Target, a PIN domain-containing protein from Candidatus Desantisbacteria: MLVIDTDVLSIHHIFTGDKRYKKNKEFLSMVKTKESYTTIFNLLELCGILATVGDKKQVEELYRMYFASEEIKLLLPSTIDKVSNISWSEISEEMLEIIKRGTRFGDASILWICEEHDVKYFITWNIRHYEGKTSIQCFTPEQFLNNTKGLKR

Starting design, a 70-residue minibinder: ILVRVERDGDGYRAYAADVSRPDDPVEIPFEVLYESDNQVVVRFTFGGKEYLALVLDDELGDWLEVEPSN

Folding the sequences together gives this model.
């Protein structure tokens, strides 16, 4: 299971002039055949960015697309899957422990979901925000491409 | 083109340069569309073209190469 951060998705959907776009597209093409996910908080952040540059219809279409996607699936908190009541104090305390590692709220919300699941890889261009803050192995799209090919230099 | 976005007090300042003249930057007007702890999204016009740039927190103060947006 691998999880894809907001910046990877935003380059794909919004920032097509970014120099990372080509490697970003290569990475996304490779992971279409794998168990790839993004979190609900990543999706909502992506929607927030798109809302500044697009219209309401584009934002809603993007949101619905990820809920229906079989290529990049949506990862939700385990507590949302429960039929019973959600305890906000339990959620906030779990997130607080992650924040105490030196992560900021946005990053902590993403890691909170990822660490509840059997996530092996977290893919982000912004790798320094997560290194040392989680036991999950982090790569940039370029690093992951190189690692998956195994023997490439 | 080349763009550099840097912190300026509680806000930001931006510069642009043609890739053929990287030593001749000019300060540009720009709009901050989105801001988080991880990134800043800016929109600006340079040389009659519109640009939309994603600047990661680690890239503040660095020159980034960006193509025009559509």

The target site is largely helical. It has a hydrophobic patch (I11, F15, I49, V53), acidic groups (D5, D7, E45), basic ones (K19, R20, R104) and a stretch from W125 to H129. The binder meets it with strands and loops. All structures and binding effects here are model predictions, not experimental findings.

## N38A and V66I

Problem: Hypothetically, would N38A in a loop and V66I in strand 6 make this binder worse at binding or better?

Solution: Better, the model predicts, and both mutations are kept. Alanine gives up asparagine's hydrogen bonds to target D107 and H129, but retains the backbone bond to N126 and still rests against H129. Binder I66, like valine, only grazes target G17. These contacts do not explain the gain.

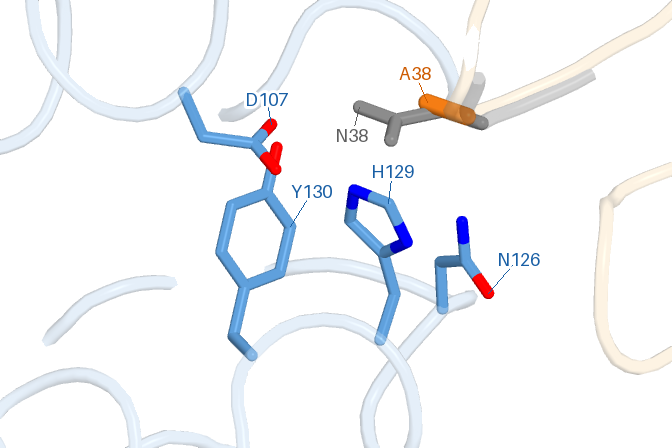
N38A near target D107, N126 and H129, with the old side chain gray, the new one orange and target residues blue. Only one of the repeated predictions is pictured each time, with dashes for its possible hydrogen bonds; some don't hold up in repeat predictions, and the text doesn't count them.

## D37L and D57H

Problem: Are the loop mutations D37L and D57H worth making?

Solution: Probably not; binding is predicted to fall sharply, and both are dropped. Binder D37 forms a salt bridge with target R104, and D57 hydrogen-bonds to target N126 and H129. The variant cannot be placed reliably, so its contacts are unknown. Removing acids that suit these partners is a plausible cause.

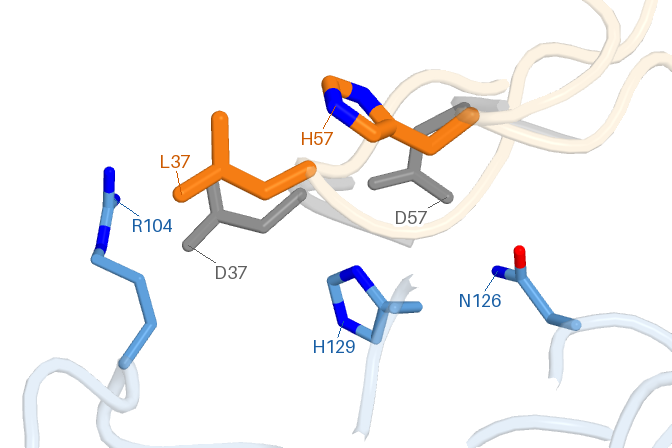
D37L and D57H near target R104, N126 and H129.

## V41P and L56W

Problem: Do V41P in strand 4 and L56W in strand 5 give the target a stronger partner?

Solution: No, a far weaker one is predicted, and neither is kept. Binder V41 lies against target F15, and L56 against target D7, W125 and N126. No dependable binding arrangement emerges. Proline may disrupt the strand, tryptophan may be too bulky, or both.

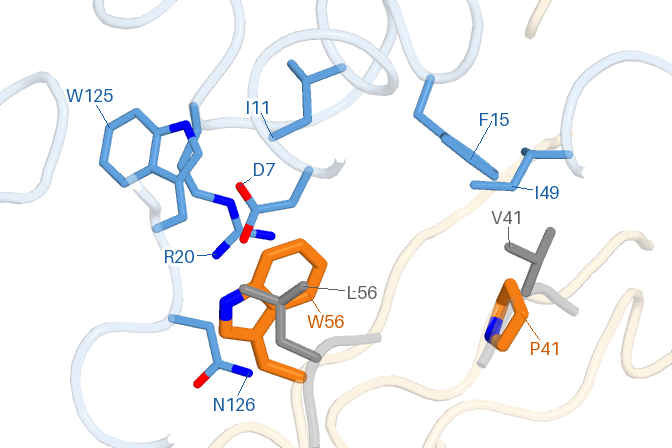
L56W and V41P near target D7, F15, W125 and N126.

## L54V and L56F

Problem: After L54V and L56F in strand 5, how well does this binder bind?

Solution: Probably much less well, so both leucines stay. Binder L54 covers target D7, I11 and F15, next to L56 at target W125. Again the model cannot settle on a placement. An aromatic ring at 56 twice accompanies a collapse, suggesting limited room, though it is never tested alone.

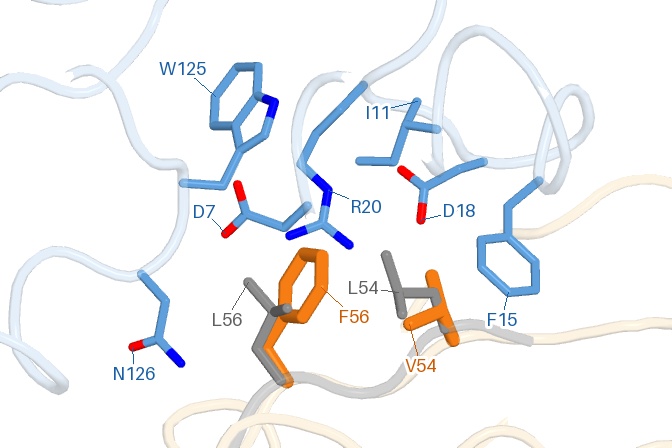
L56F and L54V near target D7, I11, F15 and W125.

## Q39R and E67S

Problem: Would Q39R in strand 4 and E67S in a loop be a step backward?

Solution: No, a predicted step forward, and both join the best design so far. Glutamine's hydrogen bond to target E45 gives way to arginine's salt bridges with D5 and E45. Binder S67 loses packing with target G17 but keeps the backbone bond. The charge pairing may help, though neither mutation can be credited separately.

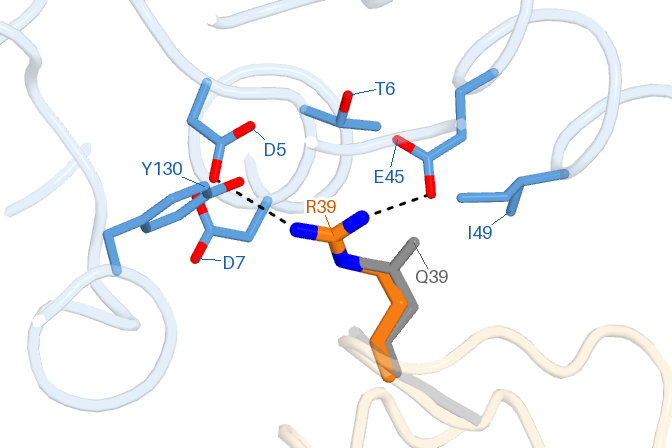
Q39R near target D5 and E45.

## L33N and L54E

Problem: What's the binding outcome of L33N in strand 3 and L54E in strand 5?

Solution: No meaningful shift is predicted, and neither is kept. Binder N33 hydrogen-bonds to target T52 where leucine leaned on it. Binder E54 loses target D7 and I11, still touches F15 and gains a hydrogen bond to S10. The polar contacts may offset the lost packing.

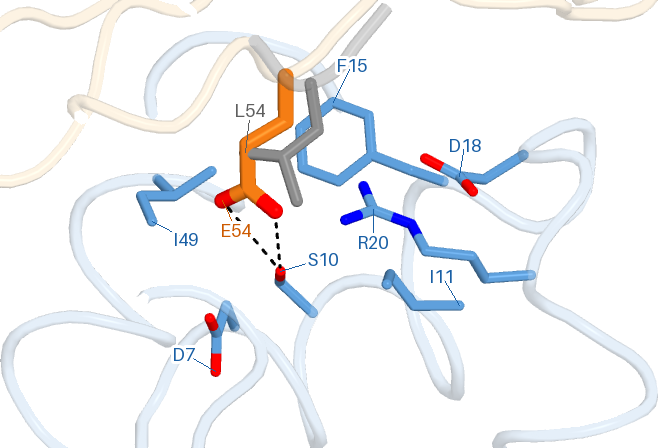
L54E near target D7, S10, I11 and F15.

## L54Q and I66A

Problem: Would L54Q in strand 5 and I66A in strand 6 make binding worse or better?

Solution: Neither, by prediction, and both are set aside. Glutamine behaves like glutamate, trading target D7 and I11 for a hydrogen bond to S10 while staying against F15. Binder position 66 remains marginal, brushing target G17. Position 54 appears to tolerate a polar tip.

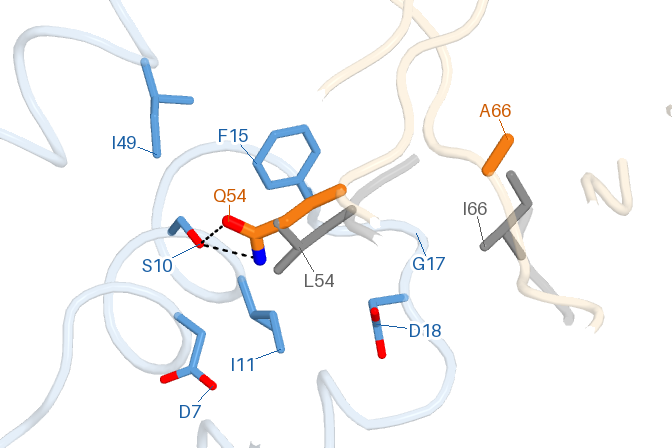
L54Q and I66A near target S10, F15 and G17.

## Y34R and S67L

Problem: Is it worth trying Y34R in strand 3 with S67L in a loop?

Solution: Probably not; binding is predicted to fall, so neither stays. Tyrosine hydrogen-bonds to target E45 and lies against E45 and I49. Arginine, despite its charge, leaves E45, bonding to the G48 backbone and lying along G48 and I49. Binder L67 adds packing with target G17. Losing the ring may be the cost, but leucine could also contribute.

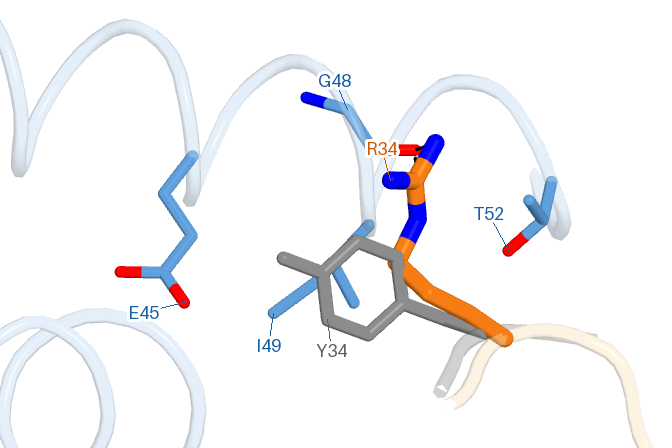
Y34R near target E45, G48 and I49.

## D57E and E59D

Problem: Do the loop mutations D57E and E59D make a stronger partner than the best design so far?

Solution: Yes, a stronger one is predicted, and both carry forward. Binder E57 keeps only its hydrogen bond to target H129, releasing N126, while D59 preserves the salt bridge with target R20. Binder D58 gains packing and a backbone bond with target N126, and L54 regains a backbone bond to target R20. The new side-chain lengths may seat the loop better.

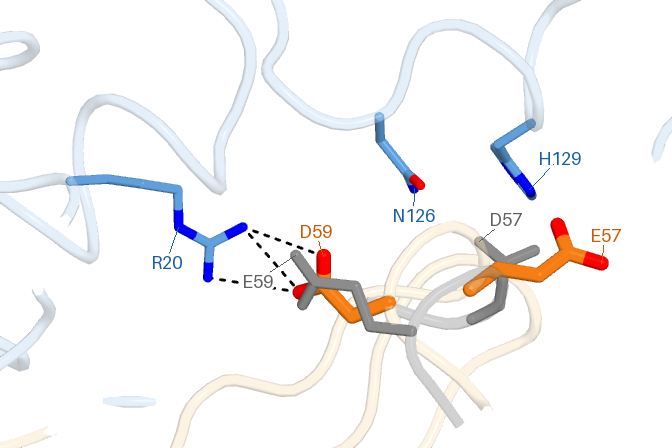
D57E and E59D near target R20, N126 and H129.

## D62S and E65Q

Problem: After D62S in a loop and E65Q in strand 6, how well does it bind?

Solution: Probably about as well as before, and neither is adopted. Binder position 62 loses a faint contact with target R128. Binder Q65 gives up the salt bridge with target K19 but keeps the backbone bond and packing, suggesting that this charge pair adds little.

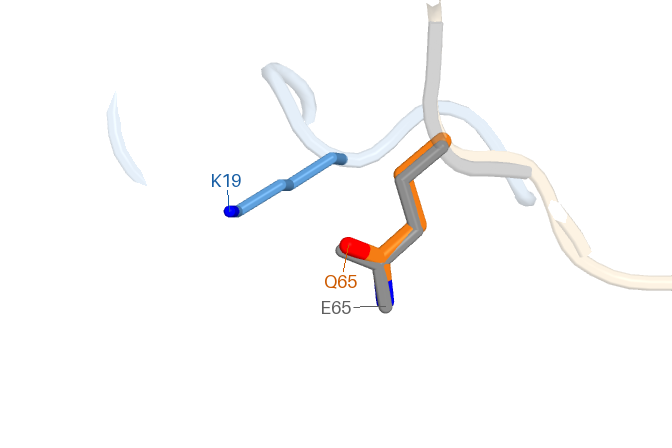
E65Q beside target K19.

## D58E and S67H

Problem: Would the loop mutations D58E and S67H be a step backward?

Solution: Yes, predicted binding worsens, and both are discarded. Binder D58 hydrogen-bonds to the backbone of target I127, R128 and H129, while the longer glutamate retains only R128 of these. Binder H67 keeps the backbone bond to target G17. Aspartate seems the better length for this helix end, though a larger residue at 67 again accompanies a decline.

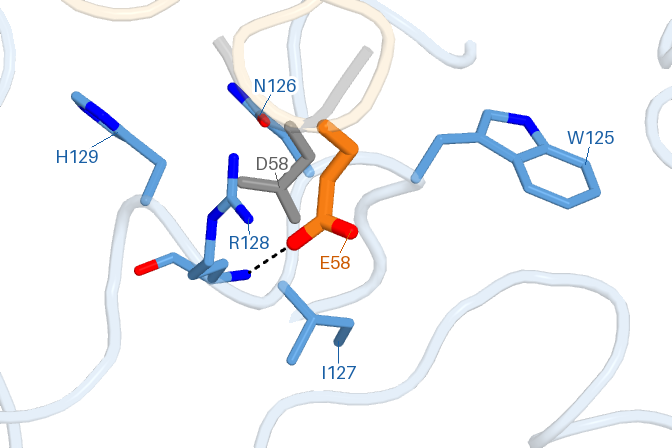
D58E near target I127, R128 and H129.

## D10P and D18P

Problem: What's the binding outcome of D10P and D18P in the binder's loops?

Solution: A predicted improvement, and both are kept. Neither position makes lasting contact with the target before or after, so contacts cannot explain it. Proline may stiffen the loops, or removing negative charge may help.

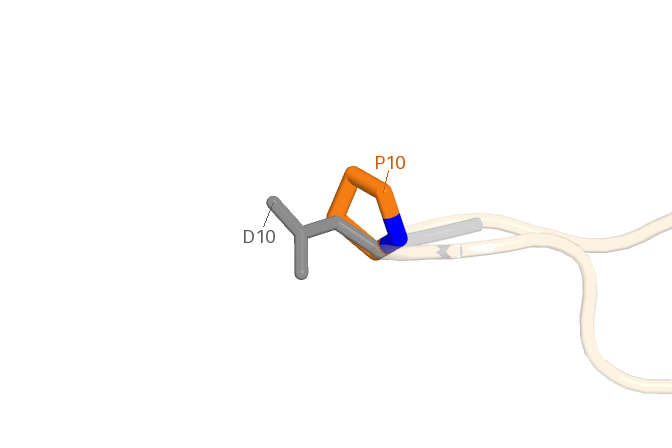
D10P, with no target residue close enough to draw.

## Y34F and R39L

Problem: Hypothetically, would Y34F in strand 3 and R39L in strand 4 worsen or improve binding?

Solution: Neither is predicted, and the best design so far stands. Phenylalanine loses the hydrogen bond to target E45 but extends its packing to G48 and T52. Leucine exchanges the salt bridges with target D5 and E45 for contact with I49. Hydrophobic contact may compensate, so those salt bridges appear replaceable.

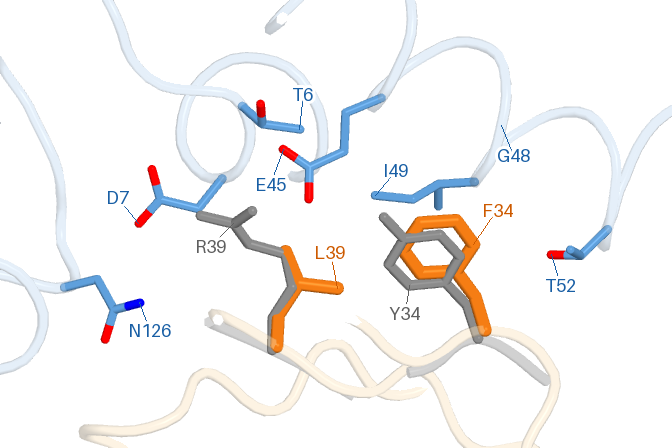
Y34F and R39L near target E45, G48, I49 and T52.

## L33Y and L64R

Problem: Are L33Y in strand 3 and L64R in strand 6 worth making?

Solution: Probably not; a large drop is predicted, and neither is retained. Tyrosine presses against target T52 and V53, which leucine only skims. Arginine pairs with target D18 but brings positive charge close to R20, which leucine merely grazes. Binder L54 and E65 lose their backbone bonds to target R20 and K19. Repulsion is a plausible cause, though tyrosine's bulk may share the blame.

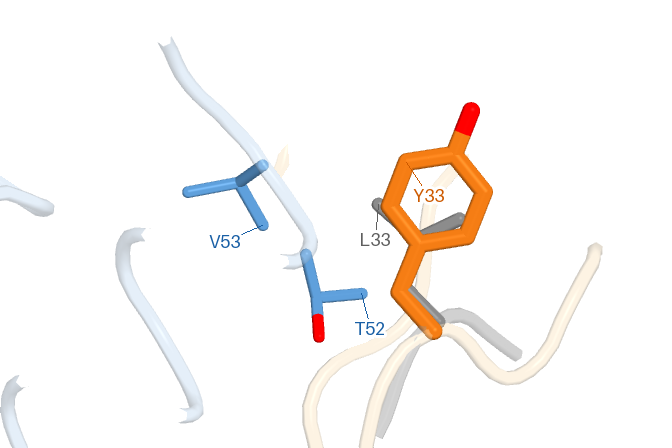
L33Y beside target T52 and V53.

## A53G and E65Q

Problem: Do A53G in strand 5 and E65Q in strand 6 give the target a stronger partner?

Solution: No, an equivalent one is predicted, so neither is kept. Binder position 53 just brushes target F15 either way. Binder Q65 again loses only the salt bridge with target K19, reinforcing the idea that this charge is optional.

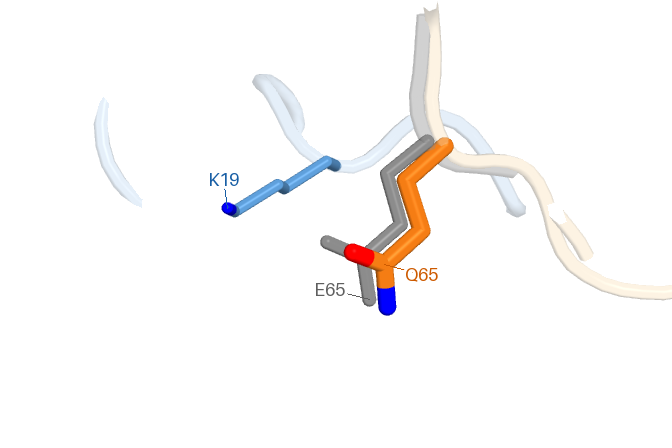
E65Q next to target K19.

## E57S and L64M

Problem: After E57S in a loop and L64M in strand 6, how well does it bind?

Solution: Probably about as well, and neither carries forward. Serine keeps the hydrogen bond to target H129 and adds one to N126, suggesting that position 57 needs no charge. Methionine stays peripheral, skimming target D18 as well as R20.

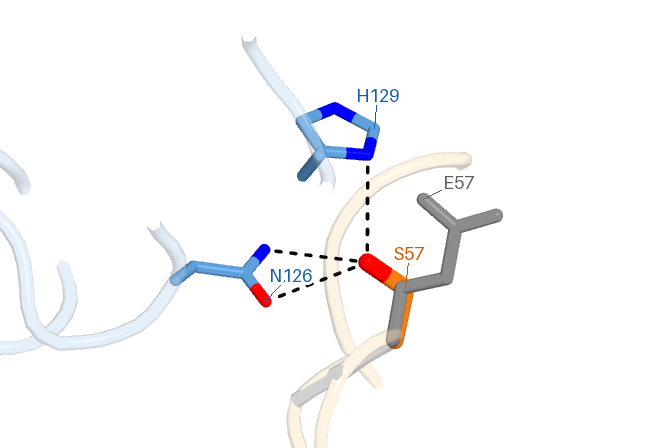
E57S near target N126 and H129.

## What this target wants

The best design overall carries D10P, D18P, N38A, Q39R, D57E, E59D, V66I and E67S, and is predicted to bind far better than the start, with a confidently modelled interface.

Final design: ILVRVERDGPGYRAYAAPVSRPDDPVEIPFEVLYESDARVVVRFTFGGKEYLALVLEDDLGDWLEISPSN

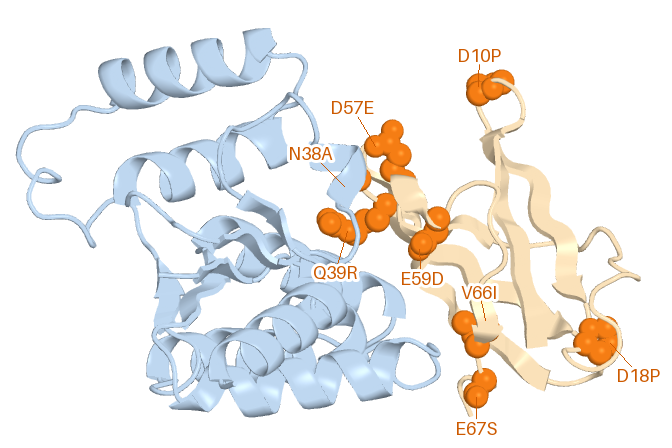
The final complex, with the target pale blue, the binder pale orange and changed side chains as orange spheres.

The predictions favor aliphatic binder residues at 41, 52 and 54 over target F15, although 54 also accepts glutamate or glutamine. They favor leucine at 56 against target W125 and an aromatic ring at 34 against target I49. At 39, arginine suits target D5 and E45, while leucine is tolerated alongside F34.

Around this core, they favor binder D37 at target R104, D59 at target R20, D58 at the target's I127–H129 backbone, and a hydrogen-bonding residue at 57. Binder positions 38, 65 and 67 supply backbone bonds, with alanine at 38 and serine at 67 preferred among the variants tried. Prolines suit the binder's loops at 10 and 18.

They disfavor aromatics at binder 56, proline at 41, arginine at 34 or 64, glutamate at 58, and losing the acids at 37 and 57 together. Every variant pairs two mutations, so each warning about a single position remains an inference.